Student: The target is a plasmid stabilization protein from Verrucomicrobiota, with this sequence: MTPRWEESEFIFCDLQGVARYIRAWNPRAARRFLIAAYDTFEFLAANPGMGRCRVDLGFPEVRSWRVRGFPRHLIFYRELPDRVQILRVLHGARDLPGELSRPSG

The starting design, a minibinder of 92 residues, reads: MIRFEKWSPEVDTRGLERAANKLPLPPGIRFVVRLWPPDEEDDEGVLTMKAILPDGSNVSEKVTVPGENLNARAVAQIEREIEKVRAKYGPQ

In silico complex, binder last:
């Protein structure tokens, strides 16, 4: 059975923004980042409990995990009954509580 | 209708979009497709599909597509994924 995930409304723009930043330095790395992010989403869909609980940021239902091969970028997600929901992909130096508080919608 | 999201404007997906939008879709379910074409280091494309369900939630999946005859192979893969979603989330 192929792992599946749900994406928040922010994911396309998060990924596009990170990829644009990386592309200015290394176009091949930008493509590798996008692929690695989706590979990591697939991994989390199959292994939803592996991420660190982020109660430290004020979001106890949110977990985080690094993008494979890009350790400065974090995937924030939460577990749903039958899948994971990918919430954000953010650089660890960003204002994480502020970015995670943005309304969905 | 199947919507395509582009990572950059230089990727031309118009032929793929026309072919894929001829596929029959399950009622009440919409699809968003993204394609990362092959490059010099990787001769496969990567396709993601997001199915937006009638309740507004979504489910996404990633597959690889061979670079040879990319558009035809991507349409075939899109059709396969539509049928998987129909079987699981479509009308009984």
């Amino acid at each position: 059975m192929t792992p599946r995930w749900e994406e928040s409304e922010f994911i396309f723009c998060d990924l596009q923004g990170v990829a644009r930043y990386i592309r200015a330095w290394n176009p091949r790395a930008a493509r590798r980042f996008l692929i690695a992010a989706y590979d990591t989403f697939e991994f989390l869909a199959a292994n939803p409990g592996m991420g660190r609980c982020r109660v430290d940021l004020g979001f106890p239902e949110v977990r985080s995990w690094r993008v494979r091969g890009f350790p400065r970028h974090l995937i924030f997600y939460r577990e749903l009954p039958d899948r994971v929901q990918i919430l954000r992909v953010l650089h660890g130096a960003r204002d994480l509580p502020g970015e995670l508080s943005r309304p969905s919608g | 209708m199947i919507r395509f999201e582009k990572w950059s404007p230089e990727v031309d997906t118009r032929g793929l979009e026309r072919a894929a939008n001829k596929l029959p879709l399950p009622p009440g379910i919409r699809f968003v497709v993204r394609l990362w074409p092959p490059d010099e280091e990787d001769d496969e494309g990567v396709l993601t599909m997001k199915a937006i369900l009638p309740d507004g939630s979504n489910v996404s999946e990633k597959v690889t597509v061979p670079g040879e005859n990319l558009n035809a192979r991507a349409v075939a893969q899109i059709e396969r994924e539509i049928e998987k979603v129909r079987a699981k989330y479509g009308p009984q």

Where do they meet?

Tutor: Every structure and every verdict on binding here comes from prediction, not measurement. The binder's fourth strand runs alongside the target strand containing W5, E6 and E7. Binder W7, W36, V46 and T48 cover a largely hydrophobic helical surface formed by target F12, L15, L34, I35 and Y38. An acidic binder loop, positions 39 to 42, faces target R28 and R31.

Student: With the start as the current lead, what does D39N do in that loop?

Tutor: The mutant performs about the same in silico. Binder D39 rests against target R31 and forms a salt bridge with it, while asparagine keeps the contact without the charge. Binder D42 also pairs with that arginine, which may make the loss tolerable. The current lead stays.

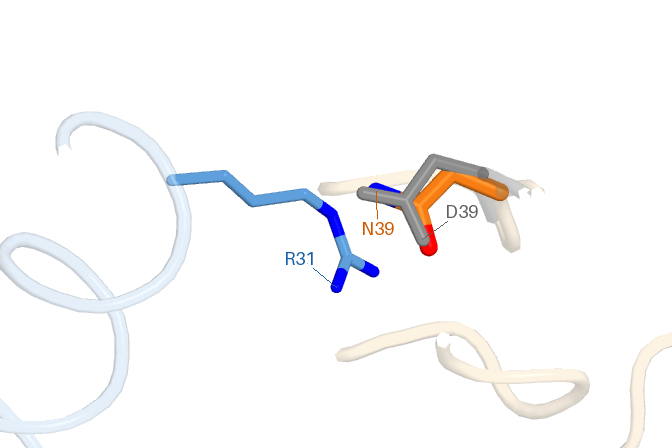
Binder D39N beside target R31, with the old side chain in gray, the new one in orange and the target in blue. Throughout, dashed lines are the polar contacts of just the one model drawn; some don't hold up in repeat predictions, and the text doesn't count them.

Student: What about N58R, on the fourth strand?

Tutor: It underperforms by a wide margin and is dropped. Binder N58 lies against target E6 and hydrogen bonds to the backbone of target E7. With arginine, the binder cannot be placed reliably, so there are no new contacts to interpret. A short amide plausibly fits this strand edge in a way that a long, charged side chain cannot, even with acidic neighbors.

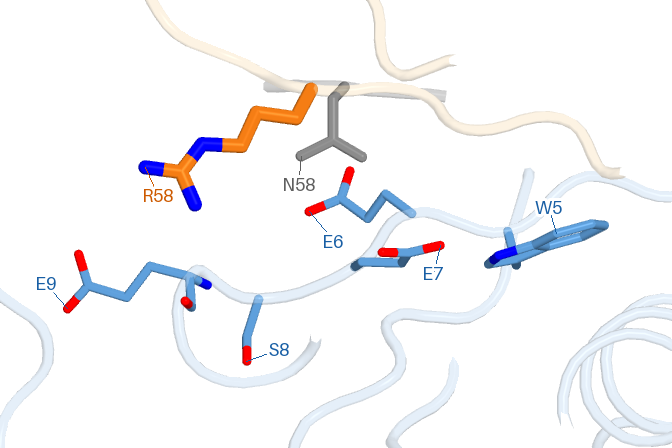
Binder N58R with target W5, E6, E7, S8 and E9.

Student: How does W7F fare, in the loop after the first strand?

Tutor: It outperforms the start in silico and becomes the current lead. Phenylalanine touches target F12, L15, Q16, L34 and Y38, just as tryptophan does, and its backbone gains a hydrogen bond to target R23. The smaller ring may let the loop settle more comfortably. Elsewhere, binder K50 gains a salt bridge with target E7, while binder E81 loses its bridge with target R4.

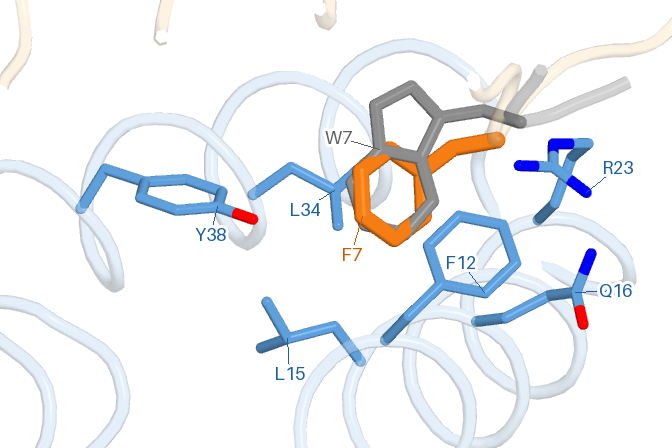
Binder W7F among target F12, L15, Q16, R23, L34 and Y38.

Student: And if E81F is added, in the second helix?

Tutor: That mutant underperforms heavily, so E81 stays. Neither side chain has a lasting contact with the target here. The hydrogen bond from binder F7 to target R23 disappears, as does the contact of binder W36 with target Y38, though others form. The cause may be indirect, such as a bulky ring disturbing how the helix sits.

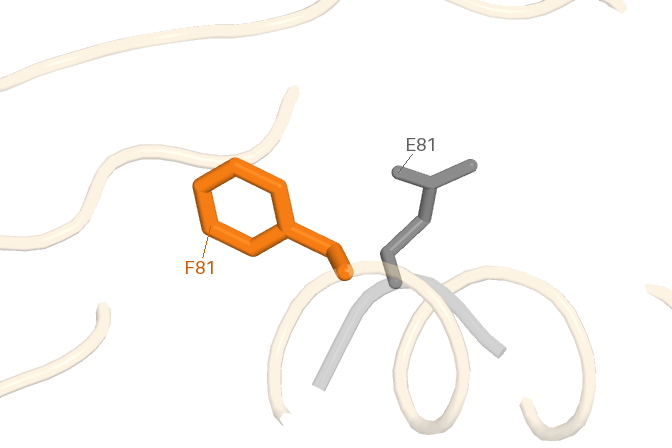
Binder E81F, with no target residue near enough to be drawn.

Student: What happens with T48V, on the third strand?

Tutor: It outperforms the current lead by a large margin and takes its place, with W7F retained. Both threonine and valine sit against target Y38. They have nearly the same shape, but valine has a methyl in place of the hydroxyl, so it probably avoids the cost of burying a polar group against the ring. Binder E81 also regains its salt bridge with target R4.

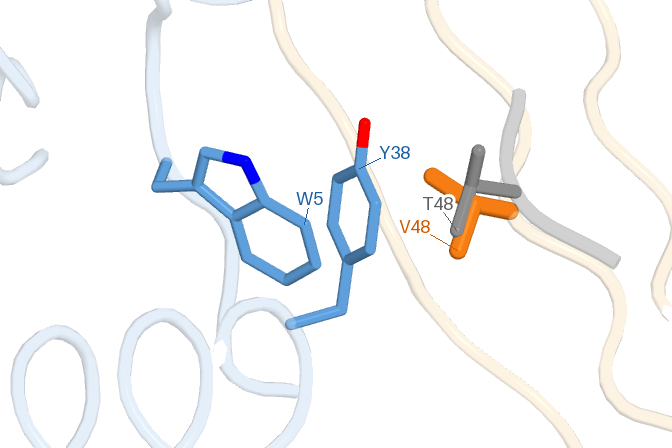
Binder T48V beside target W5 and Y38.

Student: Suppose W36M on the second strand comes together with S60Y on the fourth?

Tutor: The pair comes out about level, and neither is kept. Binder W36 touches target R31, L34, I35 and Y38, whereas methionine reaches only L34 and Y38. Binder S60 contacts target W5 and shares a backbone hydrogen bond with it; tyrosine loses that bond but spreads across target W5, E6 and E7. Gains and losses may cancel, though the separate effects are unknown.

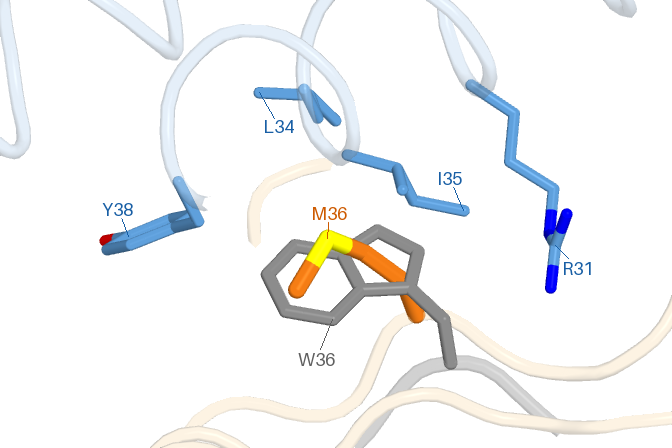
Binder W36M with target R31, L34, I35 and Y38.

Student: How does E81F do now that V48 is in place?

Tutor: It underperforms here too and is set aside. This time the mutation removes a salt bridge with target R4, and phenylalanine makes no stable target contact in return. That bridge cannot be the whole explanation, since the mutation also hurts when the bridge is absent. Glutamate may simply suit this part of the binder's helix better.

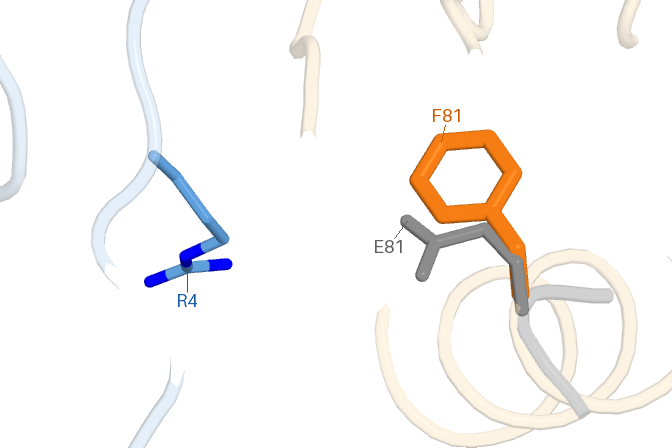
Binder E81F with target R4.

Student: What does K84E do, in the same helix?

Tutor: It makes little difference in silico, so K84 remains. The lysine puts a positive charge near target R4, and glutamate turns that into a salt bridge. However, binder R80 now lies close to the same arginine, so one repulsion may be replacing another.

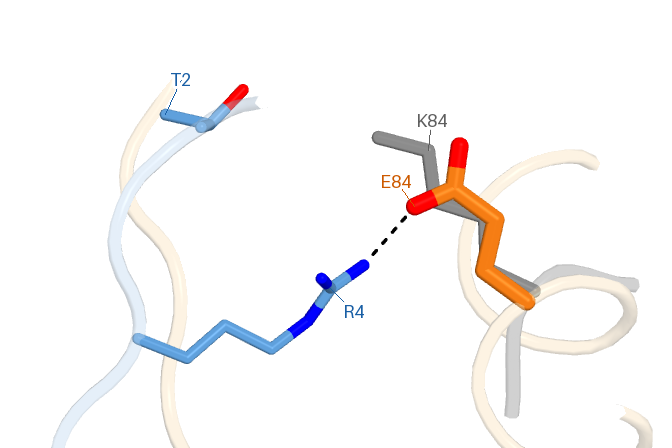
Binder K84E near target T2 and R4.

Student: And S57N, on the fourth strand?

Tutor: The mutant roughly ties with the current lead and is not adopted. Serine and asparagine both only graze target E6 and R83. Exchanging small polar residues at the rim seems to alter little.

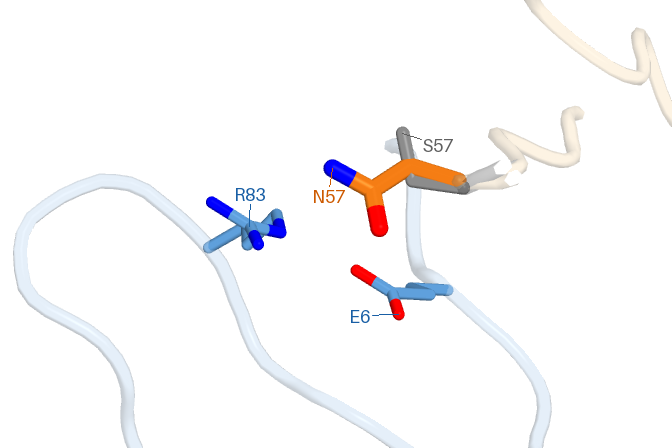
Binder S57N near target E6 and R83.

Student: What about Q92R, at the binder's C terminus?

Tutor: Performance is essentially unchanged, and Q92 stays. Neither glutamine nor arginine holds a contact with the target, so the added charge has no evident partner.

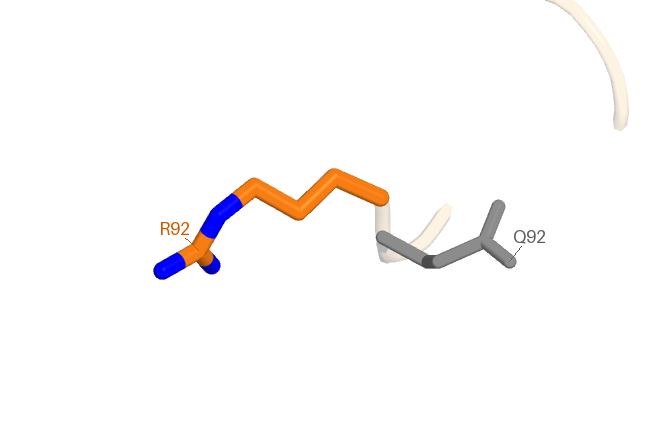
Binder Q92R, with no target residue within drawing range.

Student: How does V46A turn out, on the third strand?

Tutor: It about matches the current lead, which keeps its valine. Alanine still touches target I35, although binder K62 loses some packing against target W5, D39 and E42. A smaller nonpolar side chain appears sufficient at position 46.

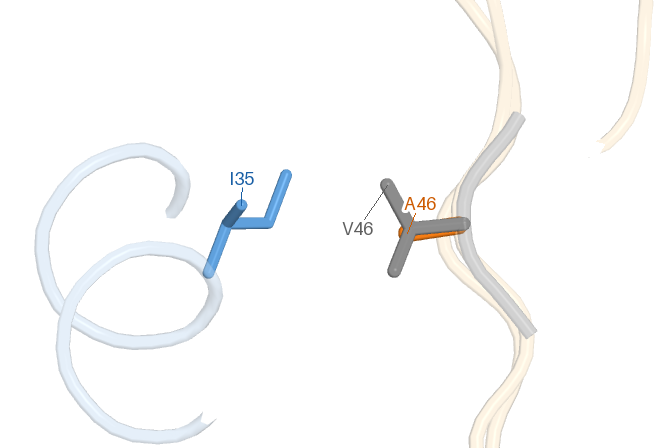
Binder V46A beside target I35.

Student: Back in the acidic loop, what comes of E41D?

Tutor: It neither outperforms nor underperforms, and E41 is retained. Glutamate lies along target R28 and forms a salt bridge with it. The shorter aspartate gives up the packing but preserves the bridge, suggesting that the extra reach matters little.

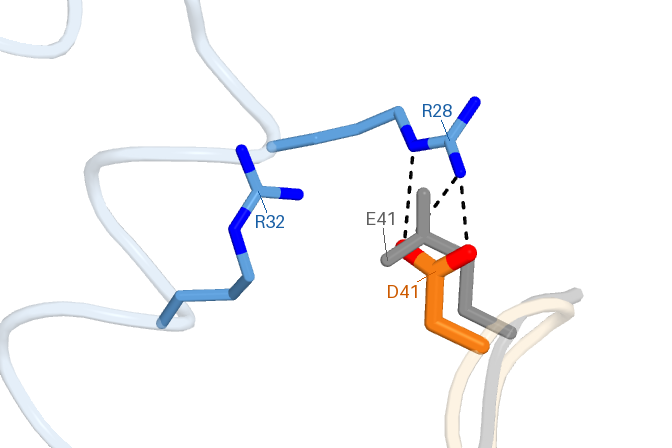
Binder E41D with target R28 and R32.

Student: What about S8D, in the loop beside F7, combined with T64R on the fourth strand?

Tutor: Together they outperform the current lead in silico, and both are carried forward. Binder S8 only brushes target R23, and aspartate has no persistent contact. Binder T64 has no steady partner, but arginine reaches target D39 to make a salt bridge. That bridge is a tempting explanation, yet neither mutation appears alone, so the credit belongs to the pair.

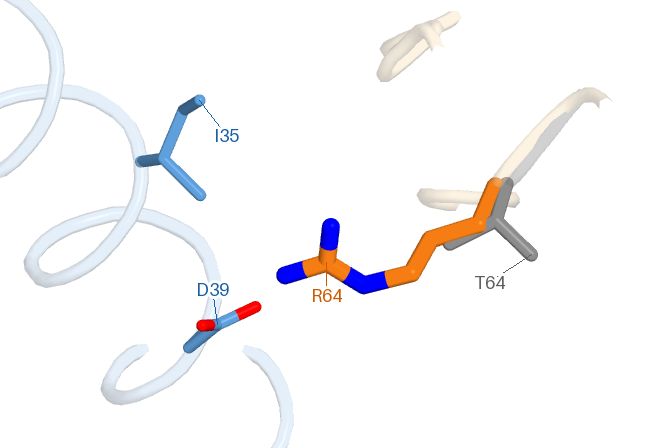
Binder T64R with target I35 and D39.

Student: And E40D in the acidic loop, with E61W on the fourth strand?

Tutor: This mutant underperforms, so both glutamates stay. Binder E40 has packing and a salt bridge with target R28, and aspartate loses both. Binder E61 touches target T2 and pairs with the charge of target R4; tryptophan touches both but cannot form a salt bridge. Binder E41 also loses a bridge with target R32. Poorer charge pairing is a likely cause, but neither mutation can be singled out.

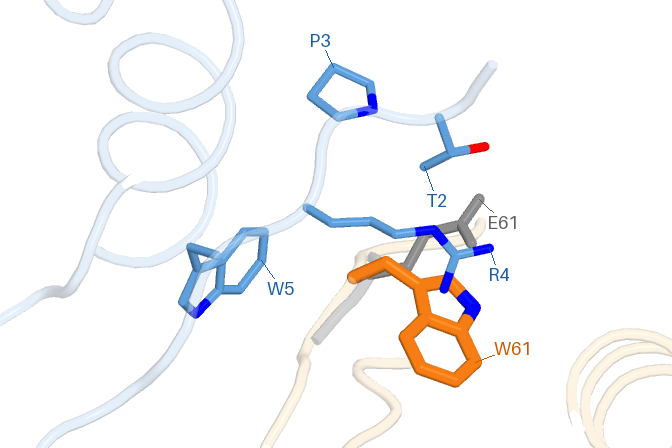
Binder E61W beside target T2, P3, R4 and W5.

Student: What does W36I do, on the second strand?

Tutor: It outperforms the current lead and replaces it. Isoleucine contacts target R31, L34, I35 and Y38, as tryptophan does. Its compact, branched side chain favors strands and may fit the helix face more neatly. The backbone of binder K6 gains a hydrogen bond to target Q16, and binder F7 and D8 pick up contacts with target Y38 and R23, respectively. The gain comes even though binder R64 loses its bridge with target D39.

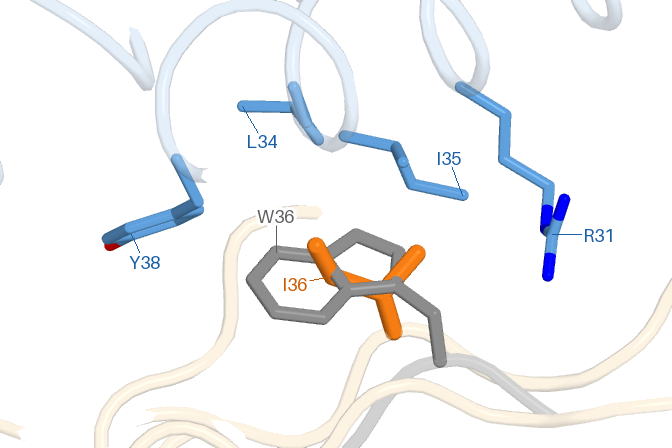
Binder W36I among target R31, L34, I35 and Y38.

Student: How about E40V, in the acidic loop?

Tutor: The result is about even, and E40 is kept. Valine still leans on target R28 but has no charge to pair with it. That salt bridge therefore looks dispensable, at least while the packing remains.

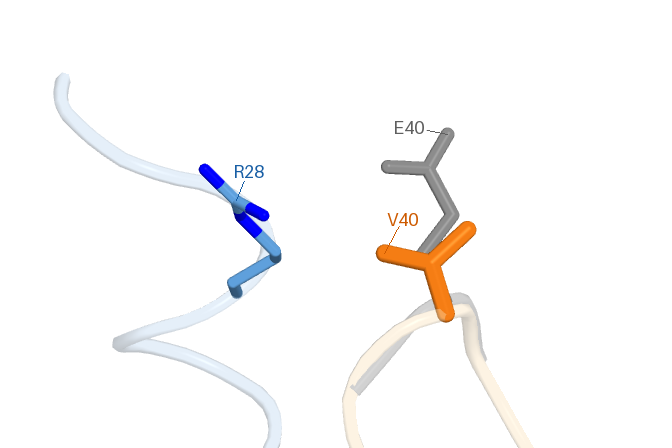
Binder E40V beside target R28.

Student: Which design ranks highest overall?

Tutor: The one carrying W7F, S8D, W36I, T48V and T64R. It far outperforms the start in silico, and its interface is predicted with confidence. Its sequence is: MIRFEKFDPEVDTRGLERAANKLPLPPGIRFVVRLIPPDEEDDEGVLVMKAILPDGSNVSEKVRVPGENLNARAVAQIEREIEKVRAKYGPQ

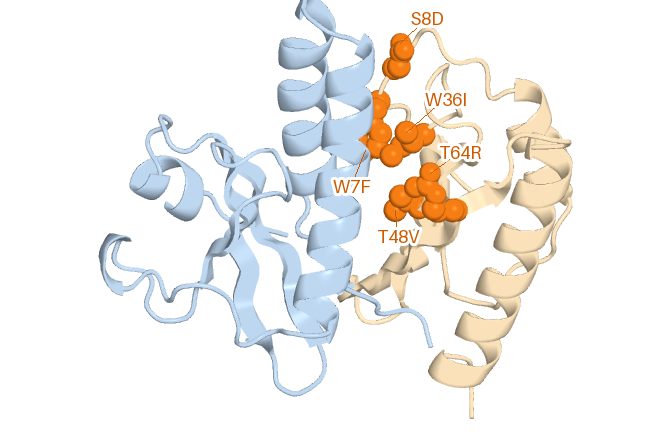
The whole final complex, with the target in pale blue, the binder in pale orange and side chains that differ from the start as orange spheres.

Student: So what does this target want from a binder?

Tutor: The predictions favor compact hydrophobic side chains around target Y38: phenylalanine at binder position 7, isoleucine at 36 and, with the largest gain, valine at 48. Tryptophan at 7 or 36 reaches the same target residues yet ranks lower. Along the target's strand, they favor asparagine at binder position 58 and strongly disfavor arginine there.

Around that core, the favored design matches charges. Its acidic loop faces target R28, R31 and R32, binder E61 and E81 pair with target R4, binder R34 and K50 with target E7, and binder K62 with target D39 and E42. A single salt bridge is a poor guide to predicted binding, however, since losing one at binder 39 or 40, or adding one at 84, changes little. Binder D8 and R64 are supported only as a pair, and the substitutions at 46, 57 and 92 are neutral. The predictions argue against phenylalanine at 81 and against combining aspartate at 40 with tryptophan at 61.